Shaping a nanobody against an SCP2 domain-containing protein

A helical isoleucine, surrounded by nonpolar side chains from the binder, is the most distinctive residue of this site. It belongs to the target, an SCP2 domain-containing protein from the Bacteroidota/Chlorobiota group, and the binder is a nanobody. All structures and binding outcomes described here are computed predictions, and none comes from an assay.

The target sequence, which may be one domain of the protein, is: MNLNEIKESITKISEKSNKKFNSKLKFIFDDGVIFIDDTKDKIDINNNDCKAECSIKISNDNFHKLIKKELNVSLALINGDIIIEGDMSIAIKIAELFE

The starting nanobody is: QVQLVETGGGLVQAGGSLRLSCAASGNIFISILTGWFRQAPGKQRELVAAIFISGRTTYADSVKGRFTISRDNTKGSVYLQMNSLKPEDTAVYYCAALVAGPGRKTEAYWGRGTQVTVSS

A model of the two together, with the target as the first chain:
Amino acid sequence: MNLNEIKESITKISEKSNKKFNSKLKFIFDDGVIFIDDTKDKIDINNNDCKAECSIKISNDNFHKLIKKELNVSLALINGDIIIEGDMSIAIKIAELFE
Amino acid sequence: QVQLVETGGGLVQAGGSLRLSCAASGNIFISILTGWFRQAPGKQRELVAAIFISGRTTYADSVKGRFTISRDNTKGSVYLQMNSLKPEDTAVYYCAALVAGPGRKTEAYWGRGTQVTVSS
Repeated sequence: MNLNEIKESITKISEKSNKKFNSKLKFIFDDGVIFIDDTKDKIDINNNDCKAECSIKISNDNFHKLIKKELNVSLALINGDIIIEGDMSIAIKIAELFE
Repeated sequence: QVQLVETGGGLVQAGGSLRLSCAASGNIFISILTGWFRQAPGKQRELVAAIFISGRTTYADSVKGRFTISRDNTKGSVYLQMNSLKPEDTAVYYCAALVAGPGRKTEAYWGRGTQVTVSS
């Protein structure tokens, strides 16, 4: 799964979700970042490596498994396949979203 | 430094029950999630059950309806009630917790494990 395909997937997830983070998030993948600014009425999703309140590090392959429900998010977090840094209130919301 | 200690393992006949306990030593930490994981000889470690700080729970398909994870917020202990045990439940059971220090990345702590053996 390449970065463009991941960005499209995250965009679709955000459009279907009614969950509001009111924060700046950053996903860090093998080949780049996806920055999400959810601080305004319209969510902004782009590839700029900006400062975020919560950063999620995950490989492209593990992200693909996660959205296909082939990887359990709790096990991935415990094993260090997903590493979250920053605001833990946001981290909890992210972990619960992918359960 | 946080240490996790599992208790309650042992030998039980098929159809029996065991209750595992996981306690943290040291200072109180906010755990994002705590879970039970198991590893049988020659197998990879797998999720059994987990409980998030919110109280949401998740279970492996193989244990749904038989096992229950719970938390005592007063004691800070996490339990796994295992009912209707089968020989295929035989494994070392590990408690693990995901925490984060102030402004830090997520870190996991593992217990030493407790043996559960289910005889036919």

Numbering runs sequentially along each chain and follows no antibody scheme. The isoleucine is target Ile78, covered by nanobody Leu33, Phe37, Ala96, Ala108 and Trp110. CDR3 also pairs with a target strand at Ile84, while CDR2 lies near the target's acidic Glu96 and Glu99. Each variant changes the nanobody's running best and is compared with it.

Leu98Gln, in CDR3, is predicted to bind far more weakly. The leucine rests against target Leu77, whereas the glutamine variant yields no reliable model of the complex. A polar amide is probably a poor partner for this greasy surface, although no new contacts can be inspected. Leu98 stays.

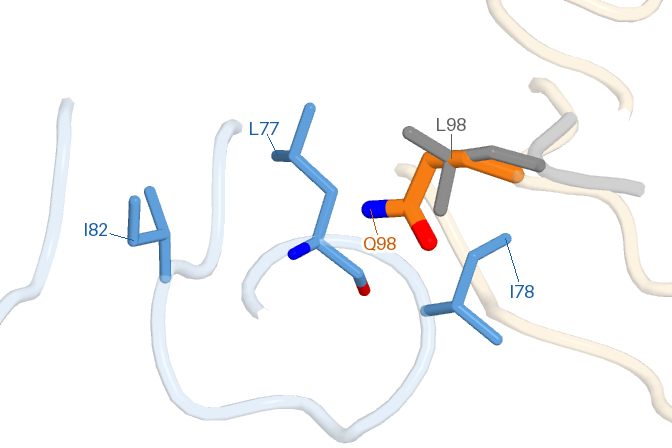
Leu98Gln beside target Leu77, Ile78 and Ile82, with the old side chain gray, the new one orange and target residues blue. Only one of the repeated predictions is pictured each time, with dashes for its possible hydrogen bonds; the text follows the consensus of the predictions, so the two can differ.

Phe52Ser and Thr58Asn, both in CDR2, together rank worse and are dropped. The phenylalanine covers target Ala95, Glu96 and Glu99, but serine makes no lasting contact. Asn58 gives up the threonine's contact with target Glu99 and only grazes target Asn72. Losing the ring is a plausible cause, though the pair cannot be separated.

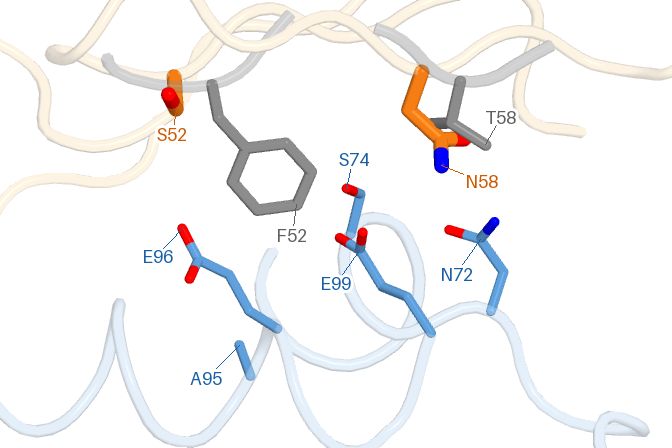
Phe52Ser and Thr58Asn with target Asn72, Ser74, Ala95, Glu96 and Glu99.

Phe52Trp, combined with Ala100Gly in CDR3, is predicted to be beneficial. The larger indole reaches target Val73, Leu77 and Ile92, keeps Ala95, and hydrogen-bonds to Glu99, which a phenyl ring cannot do. That may outweigh the glycine's retreat from target Met88 and the contacts lost by nanobody Ile53, Ser54 and Thr58. Both changes enter the running best.

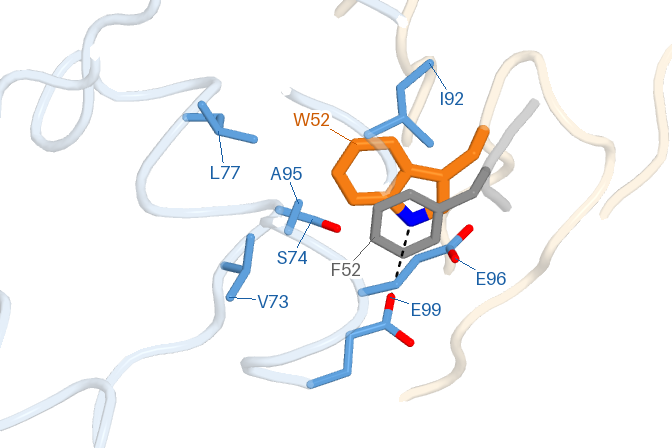
Phe52Trp with target Val73, Ser74, Leu77, Ile92, Ala95, Glu96 and Glu99.

Leu33Phe in CDR1, with Gly101Thr in CDR3, is predicted to bind more weakly. Phenylalanine meets the same target residues as leucine, Ser74, Leu77 and Ile78, but nanobody Trp52 loses target Leu77, perhaps through crowding. Thr101 only brushes target Met88 and no longer approaches Gly86. Neither change is kept.

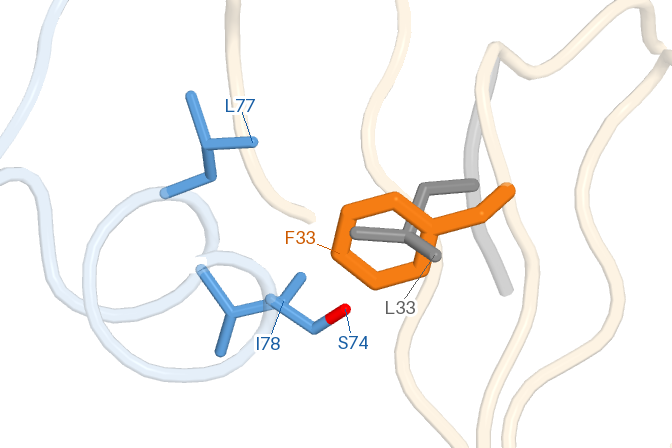
Leu33Phe against target Ser74, Leu77 and Ile78.

Gly103Thr, in CDR3, is predicted to be neutral. Both residues merely skim target Glu85, so the side chain probably has little to do. A backbone hydrogen bond appears between nanobody Gly101 and target Gly86 without improving the rank, and the running best stands.

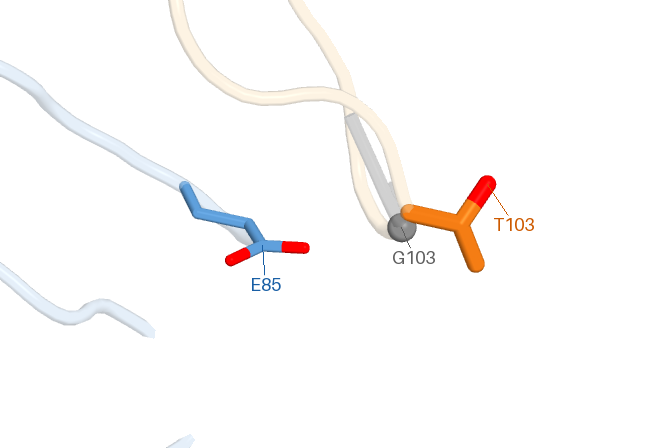
Gly103Thr near target Glu85.

Thr34Met, in CDR1, is predicted to bind more tightly and is carried forward. Neither residue makes sustained contact with the target, so direct contacts do not explain the gain. Nanobody Leu98 now reaches target Ile78, which might reflect altered packing within the nanobody.

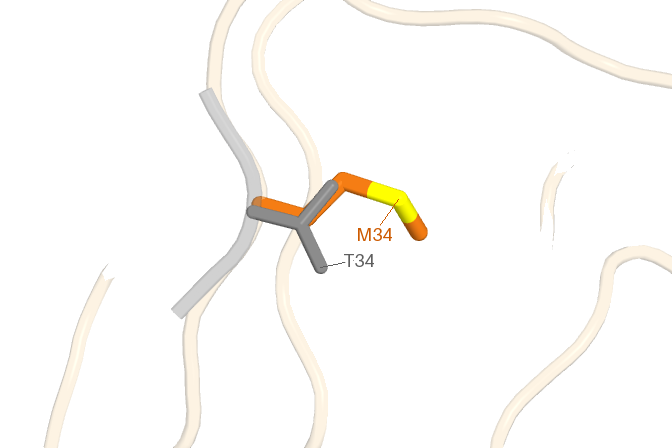
Thr34Met, with no target residue close enough to be drawn.

Arg56Lys in CDR2 and Ala108Trp in CDR3 together rank far worse and are discarded. Lysine keeps the salt bridge to target Glu99 but loses Glu96. Tryptophan stays on target Ile78 and hydrogen-bonds to the backbone of Leu77. Despite some gains elsewhere, nanobody Leu33, Phe37 and Trp52 lose target Ile78, Leu75 and Ile92, respectively. The bulky ring may be displacing an established fit.

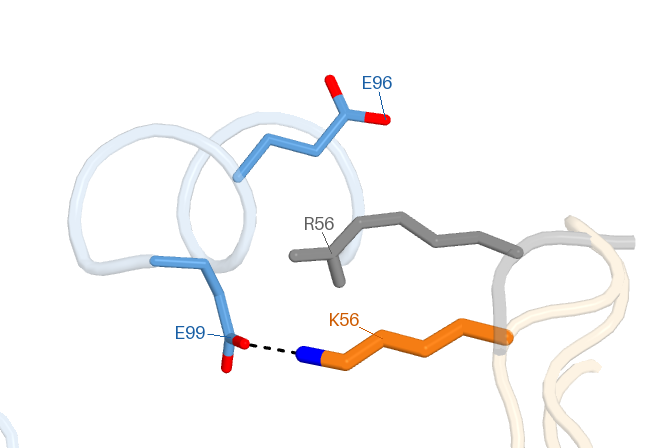
Arg56Lys with target Glu96 and Glu99.

Ala96Pro with Gly100Ile, both in CDR3, is predicted to be highly damaging. Proline still touches target Ile78, isoleucine settles against target Met88, and nanobody Arg104 gains a backbone hydrogen bond to target Gly86. However, nanobody Leu98 leaves target Ile78. Both changes restrict the backbone and could distort the loop, and neither is retained.

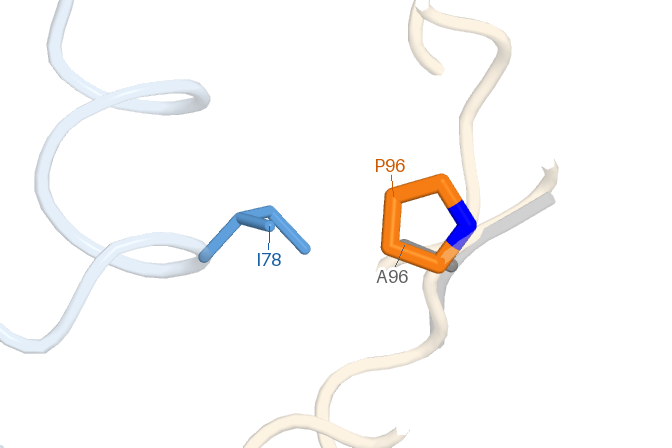
Ala96Pro beside target Ile78.

Leu98Lys with Ala108Ile is predicted to bind far more weakly and is set aside. The original leucine lies on target Leu77 and Ile78, and the alanine on Ile78, but the variant cannot be docked with confidence. As with glutamine, a polar group at position 98 probably suits this patch badly, although Ile108 may contribute too.

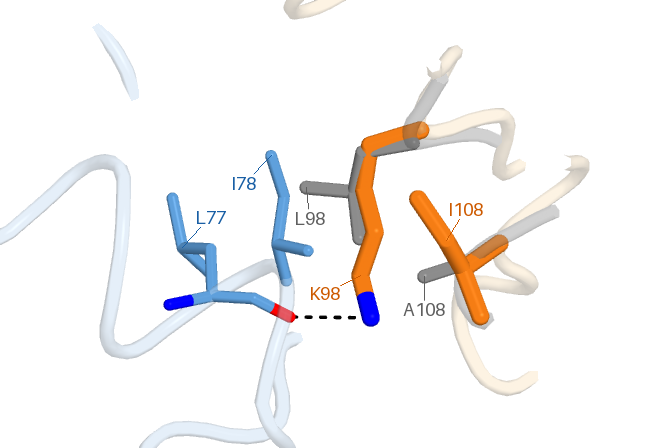
Leu98Lys and Ala108Ile with target Leu77 and Ile78.

Ser54Pro in CDR2, together with Leu98Ile, ranks worse. Proline makes fuller contact with target Ile92 than serine does, and isoleucine keeps target Leu77 and Ile78. Nanobody Trp52 gains target Val73, but Leu33 loses target Ile78. Either a stiffer CDR2 or the altered branching at position 98 could be responsible. The running best is unchanged.

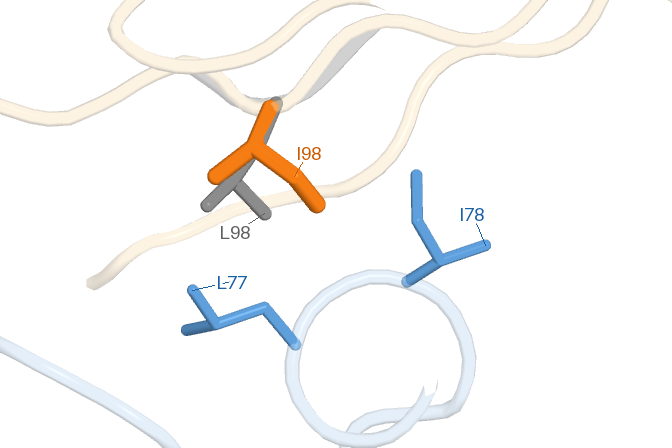
Leu98Ile against target Leu77 and Ile78.

Arg56Tyr with Gly103Arg is predicted to be tolerated, ranking about level, and is not adopted. Tyrosine preserves the packing on target Glu96 and Glu99 without the salt bridge, while Arg103 hardly reaches target Glu85. Unless the changes offset each other, coverage of the glutamates may matter more than charge at position 56.

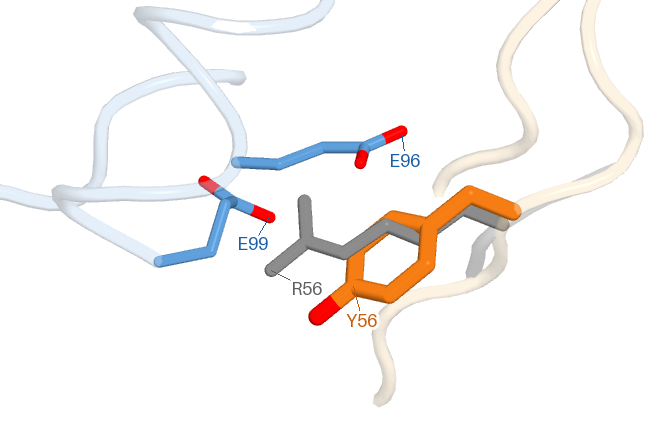
Arg56Tyr with target Glu96 and Glu99.

Ser54Thr with Gly103Ser is predicted to be advantageous, and the variant becomes the running best. Position 54 remains at the fringe of target Ile92, and position 103 at the fringe of target Glu85. These contacts offer no explanation, and neither change can be credited alone.

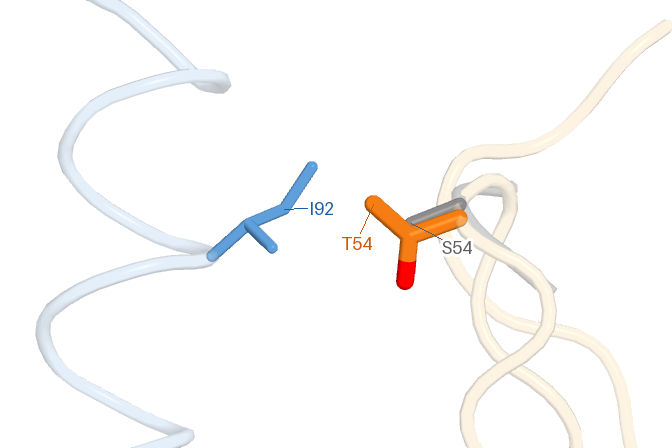
Ser54Thr near target Ile92.

Gly101Pro ranks worse, so the glycine remains. In the running best, Gly101 forms a backbone hydrogen bond with target Gly86, whereas proline only grazes that residue. Proline lacks an amide hydrogen and allows few backbone angles, either of which could prevent the pairing.

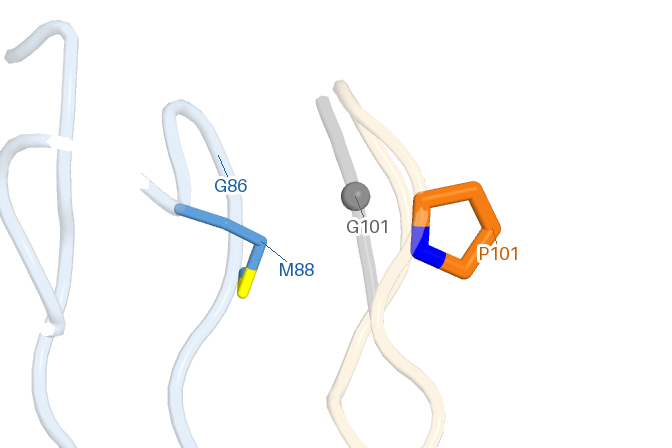
Gly101Pro with target Gly86 and Met88.

Ala50Glu and Thr54Gly, both in CDR2, are predicted to be strongly deleterious together and are rejected. Glutamate hydrogen-bonds to target Ser74, which alanine scarcely reaches, and glycine loses the faint contact with target Ile92. Nanobody Trp52 exchanges target Ile92 and Ala95 for Ser74, and Leu33 loses target Leu77. The new bond may not repay placing a charge beside nonpolar packing.

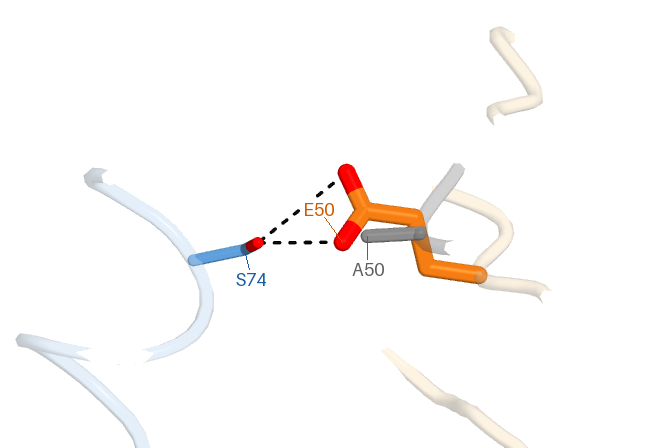
Ala50Glu beside target Ser74.

Ala50Leu is predicted to be neutral. Leucine extends to target Ser74 and Ile78, and nanobody Ile32 and Trp52 gain target Ile92 and Ser74, respectively, while Arg56 loses its packing on target Glu96. There seems to be room for a larger nonpolar group but no net reward, and Ala50 stays.

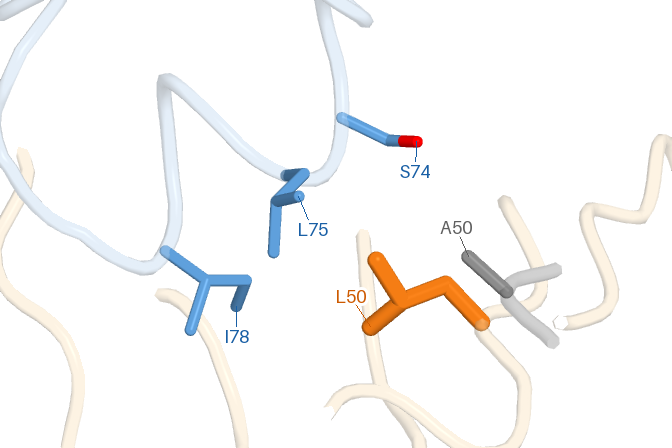
Ala50Leu with target Ser74, Leu75 and Ile78.

Leu33Val with Thr54Met is predicted to bind more weakly and is not kept. Leucine spans target Ser74, Leu77 and Ile78, but the shorter valine only brushes Ser74 and Ile78. Methionine finds no stable partner in place of target Ile92. Reduced coverage of the helix is a likely contributor.

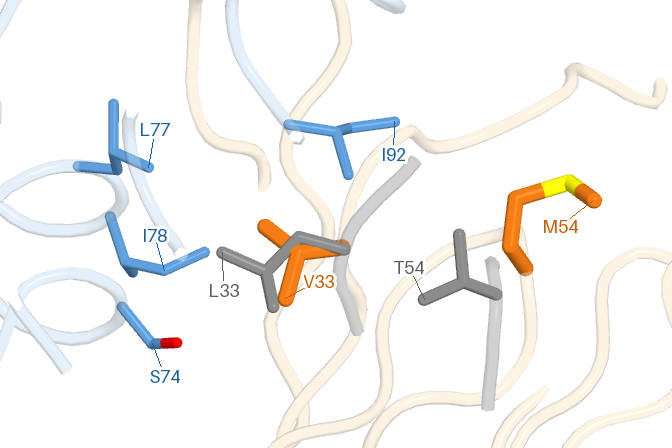
Leu33Val and Thr54Met with target Ser74, Leu77, Ile78 and Ile92.

Ile32Arg in CDR1, paired with Gly101Pro, ranks far worse and is discarded. Arginine still lies on target Met88, but proline again forfeits the bond to target Gly86, and nanobody Thr106 loses target Met88. The drop exceeds that for Gly101Pro alone, suggesting an added cost for a charged residue beside the methionine.

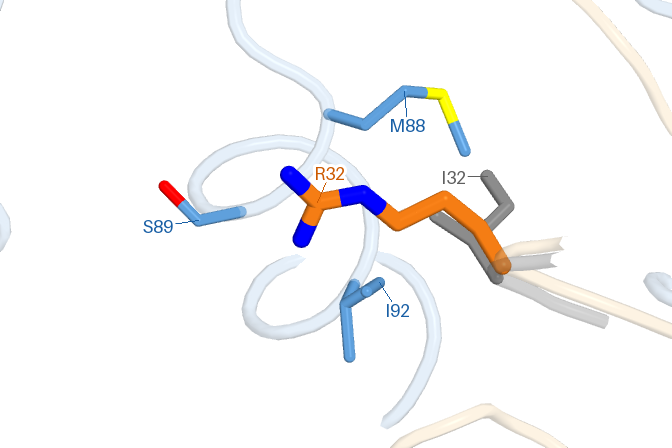
Ile32Arg with target Met88, Ser89 and Ile92.

Ser103Lys with Ala108Ile is predicted to be severely damaging, and the running best holds. Lysine, like serine, scarcely meets target Glu85, and isoleucine, like alanine, sits on target Ile78, so the contacts reveal no cause. Since position 103 has accepted threonine and arginine, bulk at position 108 is the likelier suspect.

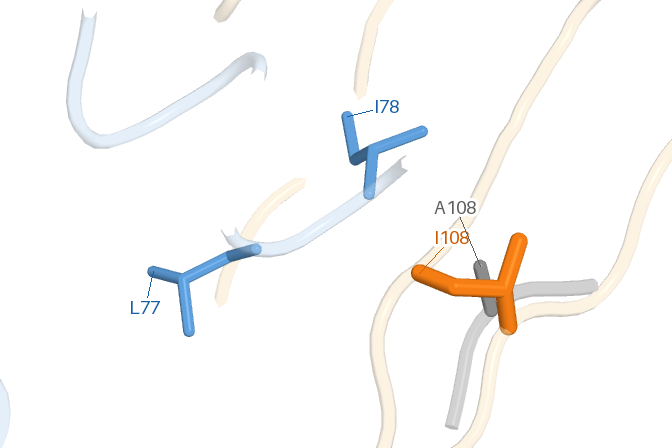
Ala108Ile with target Leu77 and Ile78.

Ile32Tyr with Ala108Lys ranks worse and is dropped. Tyrosine keeps target Met88, and lysine stretches from target Ile78 to Asn79 and Gly80. Yet nanobody Gly101 and Thr106 lose their backbone pairing with target Gly86 and Ile84, and Lys105 leaves target Ile83. One or both larger side chains may be pulling CDR3 off the strand.

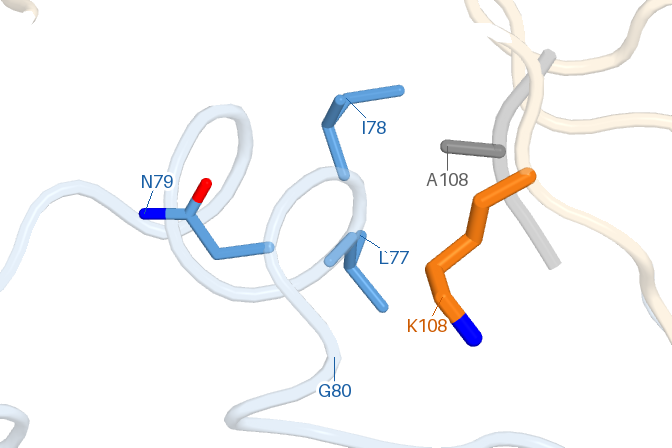
Ala108Lys with target Leu77, Ile78, Asn79 and Gly80.

The overall best carries Thr34Met, Phe52Trp, Ser54Thr, Ala100Gly and Gly103Ser. It ranks far better than the starting nanobody, and its interface is modelled with confidence.

Its sequence is: QVQLVETGGGLVQAGGSLRLSCAASGNIFISILMGWFRQAPGKQRELVAAIWITGRTTYADSVKGRFTISRDNTKGSVYLQMNSLKPEDTAVYYCAALVGGPSRKTEAYWGRGTQVTVSS

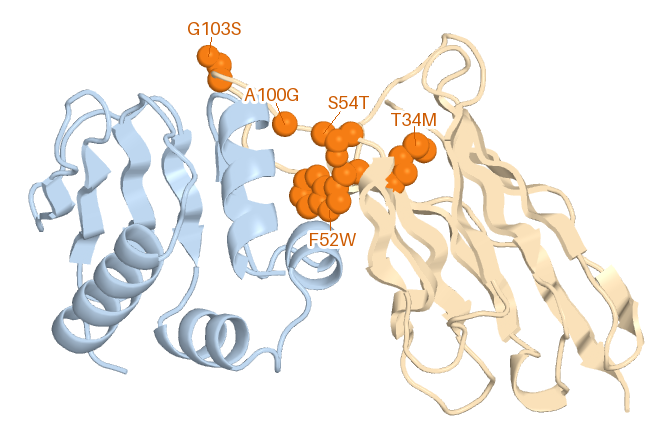
The final complex, with the target pale blue, the nanobody pale orange and side chains that differ from the start shown as orange spheres.

For this target, the predictions favor a close nonpolar fit over its Leu77 and Ile78. On the nanobody, that means leucines at 33 and 98, supported by Phe37 and Trp110, and small alanines at 96 and 108. They also favor Ile32 on target Met88, and a CDR3 whose Gly101 and Thr106 pair with the backbone of target Gly86 and Ile84. In CDR2, the preferred Trp52 combines packing on target Leu77, Ile92 and Ala95 with hydrogen bonds to Ser74 and Glu99. Beside it, a long or broad side chain such as Arg56 covers the target's glutamates. Met34 helps, apparently indirectly, and position 103 seems permissive.

The predictions disfavor polar residues at nanobody position 98 and proline at 101. On the weaker evidence of paired changes, they also disfavor enlarging position 108, shrinking 33 or 52, proline at 96, and charge at 32 or 50. Additional contacts seem to offer little when they disturb the helix packing or the strand pairing.